Shaping a nanobody against HUB1

The starting design is a 115-residue nanobody that sits across the strands and helix of the ubiquitin-like modifier HUB1 from Hypocreales, with CDR3 mainly on the strands and CDR2 against the helix. Nothing here was measured: structures and binding effects alike are computational predictions.

The target sequence: MIIVHVNDRLGTKSAIPCLPSDTVGQFKLMIAARIGREAGQIMLRRQGERPFKDHITLEDYGISNGVQLDLEVDTGD

The starting nanobody: QLQLVESGGGLVQAGGSMRLSCAASRNVADYLMGWHRQAPGKQRELVAKILNGVAGYADSVKGRFTISRDNTKNTVYLQMNSLKVEDTAVYYCAAWDFSPEGEYWGQGTQVTVSS

Folding the sequences together gives this model.
Amino acid sequence: MIIVHVNDRLGTKSAIPCLPSDTVGQFKLMIAARIGREAGQIMLRRQGERPFKDHITLEDYGISNGVQLDLEVDTGD
Amino acid sequence: QLQLVESGGGLVQAGGSMRLSCAASRNVADYLMGWHRQAPGKQRELVAKILNGVAGYADSVKGRFTISRDNTKNTVYLQMNSLKVEDTAVYYCAAWDFSPEGEYWGQGTQVTVSS
Repeated sequence: MIIVHVNDRLGTKSAIPCLPSDTVGQFKLMIAARIGREAGQIMLRRQGERPFKDHITLEDYGISNGVQLDLEVDTGD
Repeated sequence: QLQLVESGGGLVQAGGSMRLSCAASRNVADYLMGWHRQAPGKQRELVAKILNGVAGYADSVKGRFTISRDNTKNTVYLQMNSLKVEDTAVYYCAAWDFSPEGEYWGQGTQVTVSS
């Protein structure tokens, strides 16, 4: 188990328990469930990088315990 | 404070099935609920988690274990099928409220899988 910290544009931080073997898509489903959004409405990235691809695992992106990620919510306009 | 009590553990033959229950002392609908296990001399590992109907599993149990919850009973379940001797461990129910200090643990229930 690892704890990944997710920061939104409003400065809210969440400590999310997850598995290194989770895909980004599975991780996004969990975040979407927490915030009441659909997974397709959210994007995750490390600072200065492109958004993560859904089918790649957290561990394959080198996301380890204590890593901070940026959360963006797209309203689809 | 939130209390978690596991039940349903025991002895089962390899290839068998067992269902664990975790009763919470209050509503846990907004918590991420999970099952961990710890074999003797090993570190505790997360095997299954659930939030609002979204479940995730460790690779070692995928396709064999199913986590579910009944919010009307404040209860979380772990259905374990096709059990292996390697699944022998103390199983712990846990809850997280997404704060750094918001984790809660049960006392555990023993699962022993014999060959």

Numbering is sequential along each chain, without an antibody scheme, and residues are the binder's unless assigned to the target. In CDR2, Lys49 forms a salt bridge with target Asp22 and lies against target Met30. Leu51 covers target Ala33 and Arg34, Val54 covers target Leu29 and Met30, and Asn52 hydrogen bonds to the backbone of target Ala33.

In CDR3, Phe98 rests on target Ile16 and Arg34 while its backbone hydrogen bonds to that of target Ala15. Trp96 meets target Met1 and Pro17, sharing the proline with Leu32 of CDR1. The framework contributes Leu46, against target Met1 and Leu19. This design is the first incumbent, the best so far, and each mutant is built on whichever design holds that place.

Assuming the binder acquires lysine 49 to tryptophan and aspartate 97 to tryptophan, the complex is predicted to be far less stable. Lys49 supplied the salt bridge to target Asp22, while Asp97 in CDR3 had no steady contact. The mutant cannot be placed reliably. Trading a charge pair for a bulky ring is a plausible cause, but the swaps are not separated, and neither is kept.

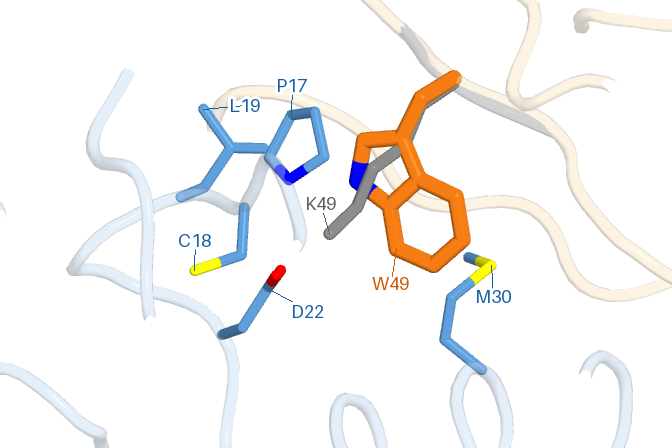
Lysine 49 to tryptophan, laid onto the earlier pose near target Pro17, Cys18, Leu19, Asp22 and Met30, with the old side chain gray, the new one orange and target residues blue. In every panel, a dashed line is a polar contact in that particular model; the text counts only contacts that most of the models share.

Where leucine 32 is changed to methionine, predicted affinity climbs. This CDR1 side chain keeps target Pro17 and now also reaches target Met30, while framework His36 picks up target Met1. A longer, unbranched chain probably settles more easily between these nonpolar groups. The mutant becomes the incumbent.

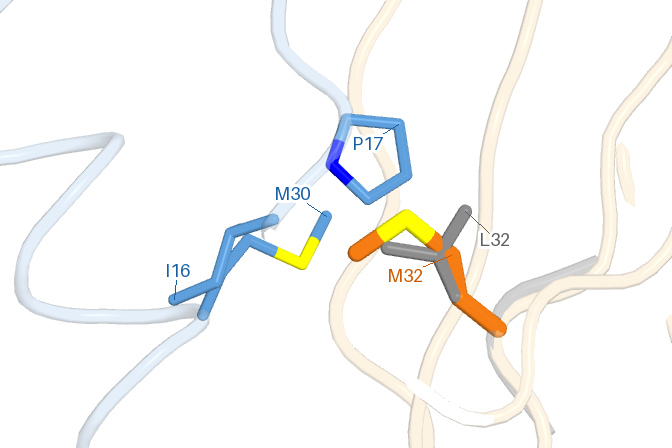
Leucine 32 to methionine, with target Ile16, Pro17 and Met30.

Taken alone, the glycine 56 to isoleucine mutant is expected to bind far less tightly than the incumbent. The CDR2 glycine only grazed target Met30, whereas isoleucine engages target Gln26, Leu29 and Met30. But the pose shifts. Val54 gains target Ala33 and Glu103 gains target Met1, while His36 and Leu46 leave that methionine and Phe98 loses its backbone hydrogen bond. The added bulk seems to lever the binder out of a better seat.

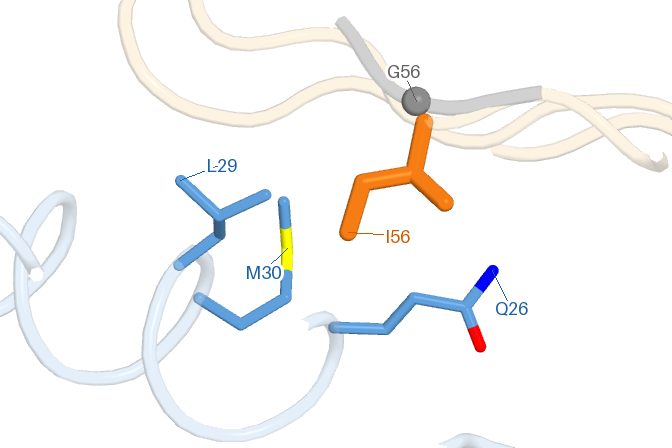
Glycine 56 to isoleucine, with the old binder laid onto the new pose beside target Gln26, Leu29 and Met30.

Grafting alanine 55 to tyrosine onto the incumbent loosens its modelled grip. Either residue at this CDR2 position merely brushes target Met30, so the ring buys no packing. The contacts do not explain the loss, and alanine stays.

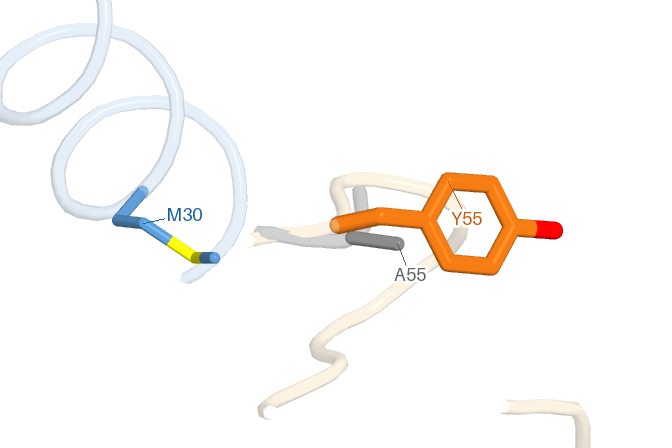
Alanine 55 to tyrosine, beside target Met30.

When tyrosine 57 to methionine, phenylalanine 98 to proline and serine 99 to arginine are introduced, predicted binding declines sharply. No dependable pose emerges. Tyr57 and Ser99 only skimmed target Leu19 and Ala15 respectively, but Phe98 lay against target Ile16, Pro17 and Arg34 and bonded to the target backbone. Proline lacks both the aromatic ring and a backbone NH, making it the likeliest culprit, though it is not tested alone.

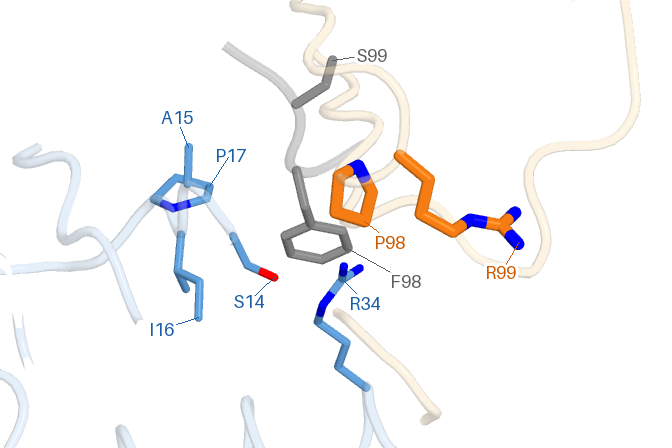
Phenylalanine 98 to proline and serine 99 to arginine, laid onto the earlier pose near target Ala15, Ile16, Pro17 and Arg34.

With lysine 49 to glutamine and leucine 51 to tryptophan, the computed association deteriorates badly. Again the binder has no trustworthy placement. Neutral glutamine cannot keep the salt bridge to target Asp22, and tryptophan may be too large for leucine's spot on target Arg34. Either could be responsible, and both are dropped.

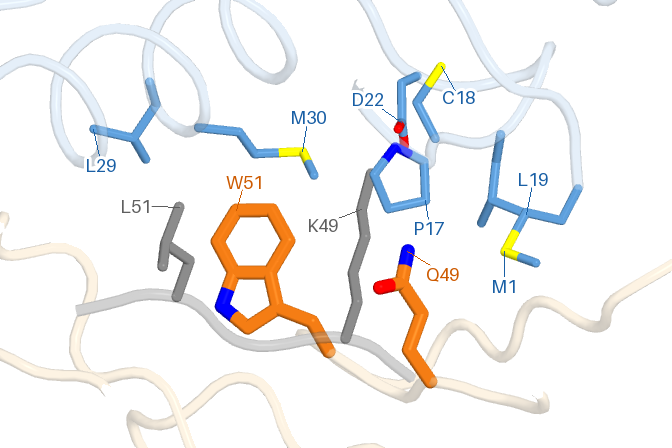
Lysine 49 to glutamine and leucine 51 to tryptophan, with target residues including Leu19, Asp22, Leu29 and Met30.

Assuming the binder takes methionine 32 back to leucine along with phenylalanine 98 to leucine, the complex is predicted to be less stable. Leu32 here touches both target Pro17 and Met30, so that reach is not unique to methionine. Leu98 keeps the backbone bond and target Ile16 and Arg34, but gives up target Pro17, and His36 leaves target Met1. Asn52 gains packing on target Ala33 and the Asp97 backbone bonds to target Arg34, without making up the difference. The leucines may simply fill their spaces less well.

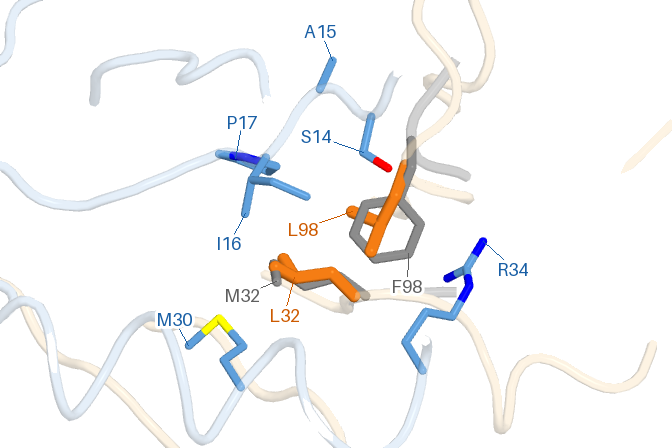
Phenylalanine 98 to leucine and methionine 32 to leucine, near target Ile16, Pro17, Met30 and Arg34.

Where aspartate 30 to glycine, alanine 55 to threonine and glycine 102 to glutamate are made together, predicted affinity rises. None of the new residues, spread over the three CDRs, holds a steady contact, and the changes appear elsewhere. Trp96 moves from target Met1 to Ile3 and hydrogen bonds to the backbone of target Ala15, as Phe98 loses its own bond there. Val54 gains target Ala33. An indirect effect on loop shape is plausible, but no single swap can be credited. All three pass into the incumbent.

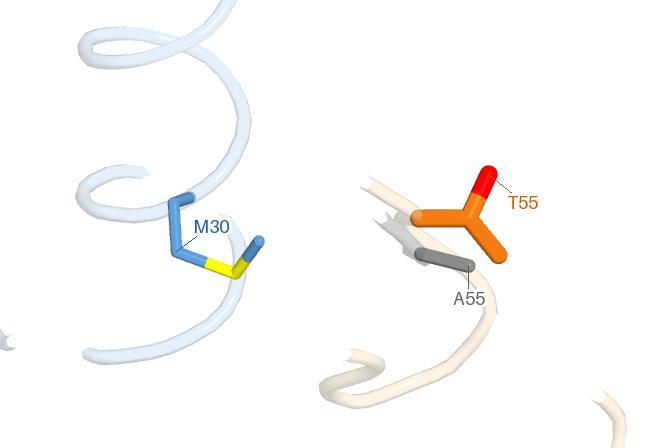
Alanine 55 to threonine, beside target Met30.

The mutant pairing leucine 51 to valine with valine 54 to leucine is expected to bind far less tightly than the incumbent. The original pair covered target Leu29, Met30, Ala33 and Arg34, and the exchanged pair yields no convincing pose. Since overall composition is unchanged, the helix seems to care about side-chain shape and position as well as hydrophobicity.

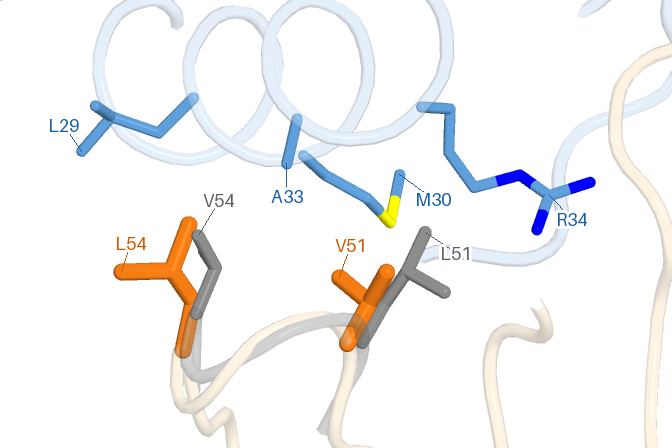
Leucine 51 to valine and valine 54 to leucine, with target Leu29, Met30, Ala33 and Arg34.

Grafting asparagine 52 to glycine and serine 99 to glutamate onto the incumbent improves its modelled grip. The contacts do not show why: the Asn52 hydrogen bond to target Ala33 disappears, Val54 loses that alanine too, and neither new residue steadily touches HUB1. Glycine might relax the CDR2 turn, or glutamate might help through longer-range electrostatics. Both swaps are carried forward.

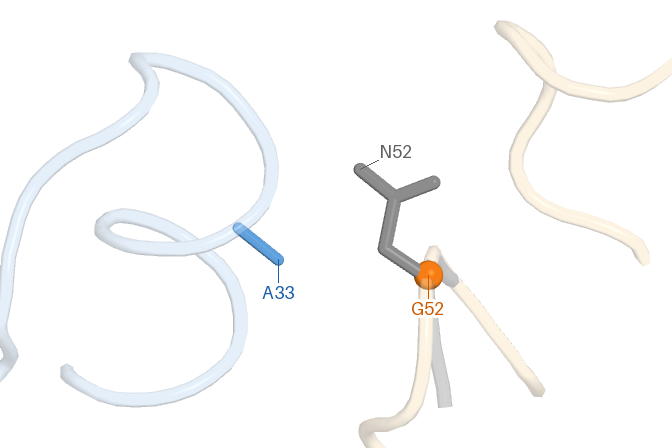
Asparagine 52 to glycine, beside target Ala33.

When tryptophan 96 to leucine is introduced, predicted binding falls steeply. The indole spanned target Ile3 and Pro17 and hydrogen bonded to the backbone of target Ala15, and without it no reliable pose is found. Leucine has neither the broad face nor a side-chain donor, which probably explains the loss. This swap stands alone, so the tryptophan itself matters, and it stays.

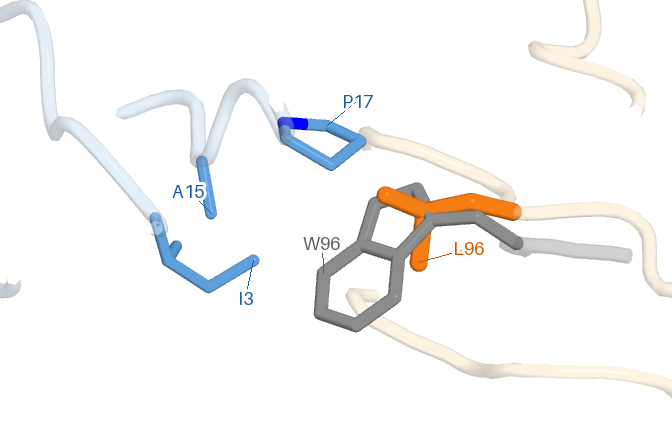
Tryptophan 96 to leucine, with target Ile3, Ala15 and Pro17.

With glycine 53 to aspartate, the computed association seems to hold. Neither residue makes steady contact with HUB1, so this spot in CDR2 appears to tolerate the charge without profiting from it. The incumbent keeps its glycine.

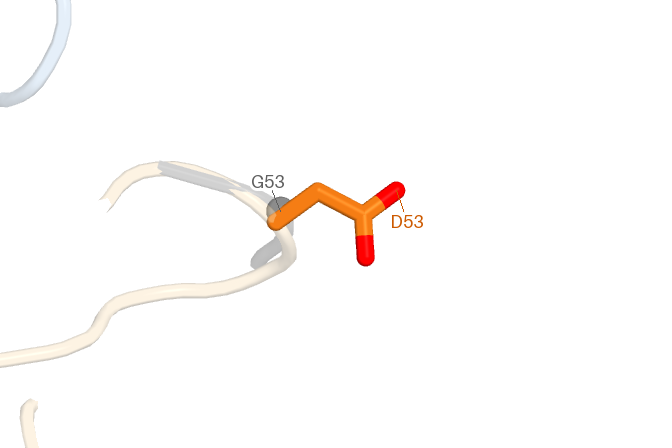
Glycine 53 to aspartate, with no target residue near enough to draw.

Assuming the binder acquires methionine 32 to tyrosine, leucine 51 to tyrosine and threonine 55 to alanine, the complex is predicted to be much less stable. Tyr32 keeps methionine's partners and adds a hydrogen bond to the backbone of target Pro17. Tyr51 adds target Met30, while Ala55 loses threonine's glancing touch on it. Lys49 gains target Leu19, and Phe98 gains target Ala15 and Pro17. However, target Ala15 loses its hydrogen bond from Trp96 and its packing with Glu101. The larger rings may unsettle CDR3, though the blame cannot be apportioned.

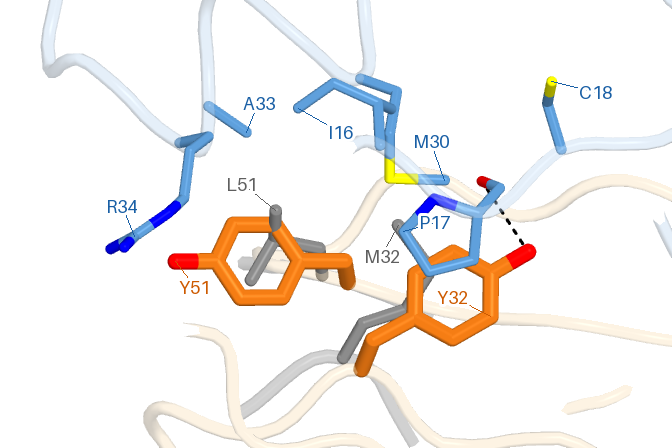
Methionine 32 to tyrosine and leucine 51 to tyrosine, near target Pro17, Met30, Ala33 and Arg34.

Where glycine 56 is changed to proline, predicted affinity drops a long way. Glycine sat at the fringe of target Met30, and the proline mutant has no credible pose. Together with the isoleucine result, this suggests that the position needs glycine's small size or its backbone freedom.

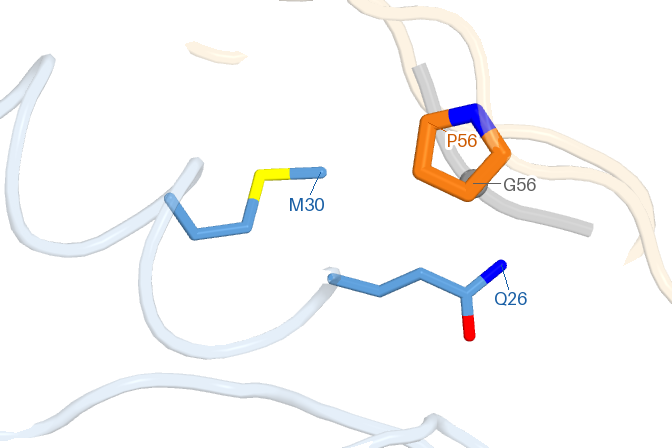
Glycine 56 to proline, with target Gln26 and Met30.

Taken alone, the glutamate 103 to methionine mutant is expected to bind more tightly than the incumbent. The CDR3 glutamate hardly reached target Met1, whereas methionine settles against it. A flexible nonpolar chain is presumably a better neighbor for another methionine than a carboxylate that prefers water. The swap is kept.

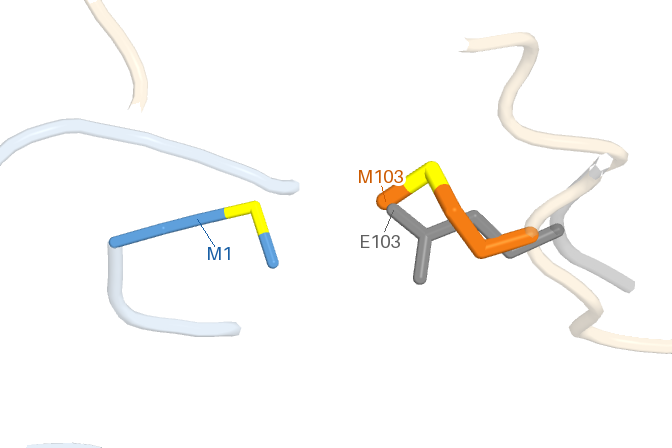
Glutamate 103 to methionine, beside target Met1.

Grafting valine 54 to isoleucine, alanine 58 to glycine and phenylalanine 98 to leucine onto the incumbent greatly loosens its modelled grip. Val54 sat on target Leu29 and Met30, Phe98 on target Ile16 and Arg34, and Ala58 just grazed target Leu19. The mutant's placement is too uncertain to read new contacts. Leu98 again features in a weaker design, but again with other swaps.

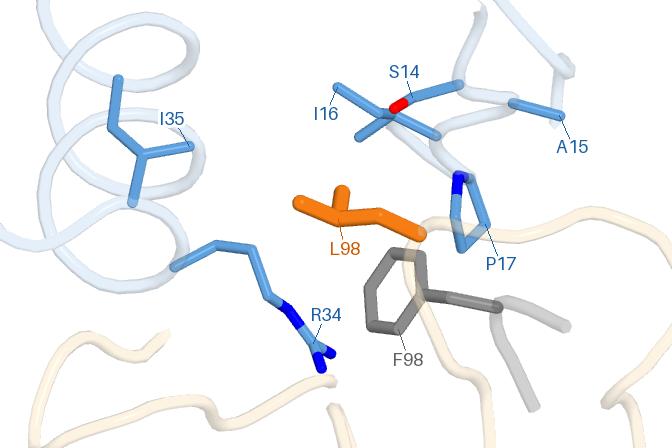
Phenylalanine 98 to leucine, near target Ala15, Ile16, Pro17, Arg34 and Ile35.

When leucine 51 to tyrosine and valine 54 to tryptophan are introduced, predicted binding declines severely. Tyr51 keeps target Ala33 and Arg34 and adds target Met30, Trp54 keeps valine's partners, and Glu101 gains a hydrogen bond to the backbone of target Ala15. These contacts do not account for the result, although crowding against the helix is a reasonable guess.

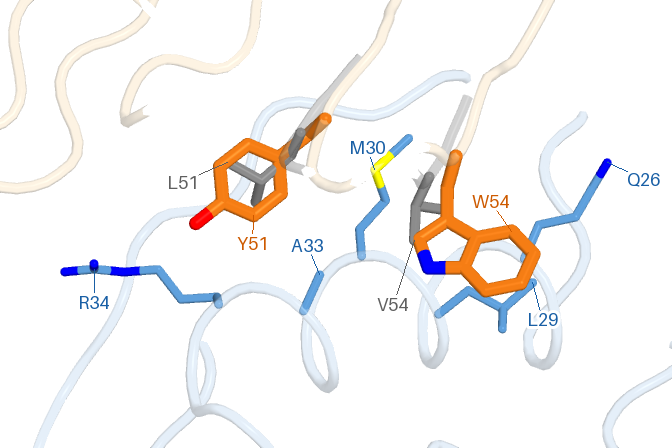
Valine 54 to tryptophan and leucine 51 to tyrosine, with target Gln26, Leu29, Met30, Ala33 and Arg34.

The best design overall is therefore the incumbent that gained Met103. It also carries Gly30, Met32, Gly52, Thr55, Glu99 and Glu102, and is predicted to bind far better than the start, with a confidently modelled interface.

Its sequence: QLQLVESGGGLVQAGGSMRLSCAASRNVAGYMMGWHRQAPGKQRELVAKILGGVTGYADSVKGRFTISRDNTKNTVYLQMNSLKVEDTAVYYCAAWDFEPEEMYWGQGTQVTVSS

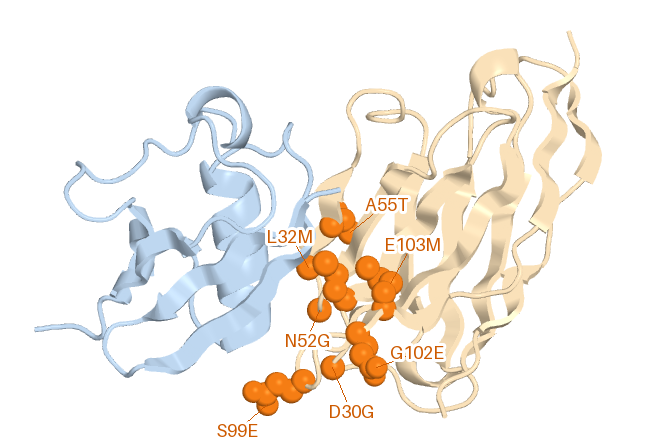
The whole final complex, with the target pale blue, the binder pale orange and side chains that differ from the start as orange spheres.

The predictions favor a mostly nonpolar, closely fitted surface against HUB1. On the strands they favor tryptophan at 96, covering target Ile3, Ala15 and Pro17 and bonding to the Ala15 backbone, with Glu101 alongside and phenylalanine at 98 on target Ile16 and Arg34. Methionine is favored at 32, between target Pro17 and Met30, and at 103, where it joins Leu46 on target Met1. On the helix side the preferred set is Leu51 and Val54, with a positive Lys49 facing target Asp22 and glycine at 56.

Single swaps support the choices at 32, 56, 96 and 103, while the case for 49, 51, 54 and 98 rests on combined mutants. The predictions disfavor shrinking the CDR3 aromatics, removing the charge at 49, reshaping 51 and 54, putting isoleucine or proline at 56, and adding large rings to CDR2, even where the extra bulk makes more contacts.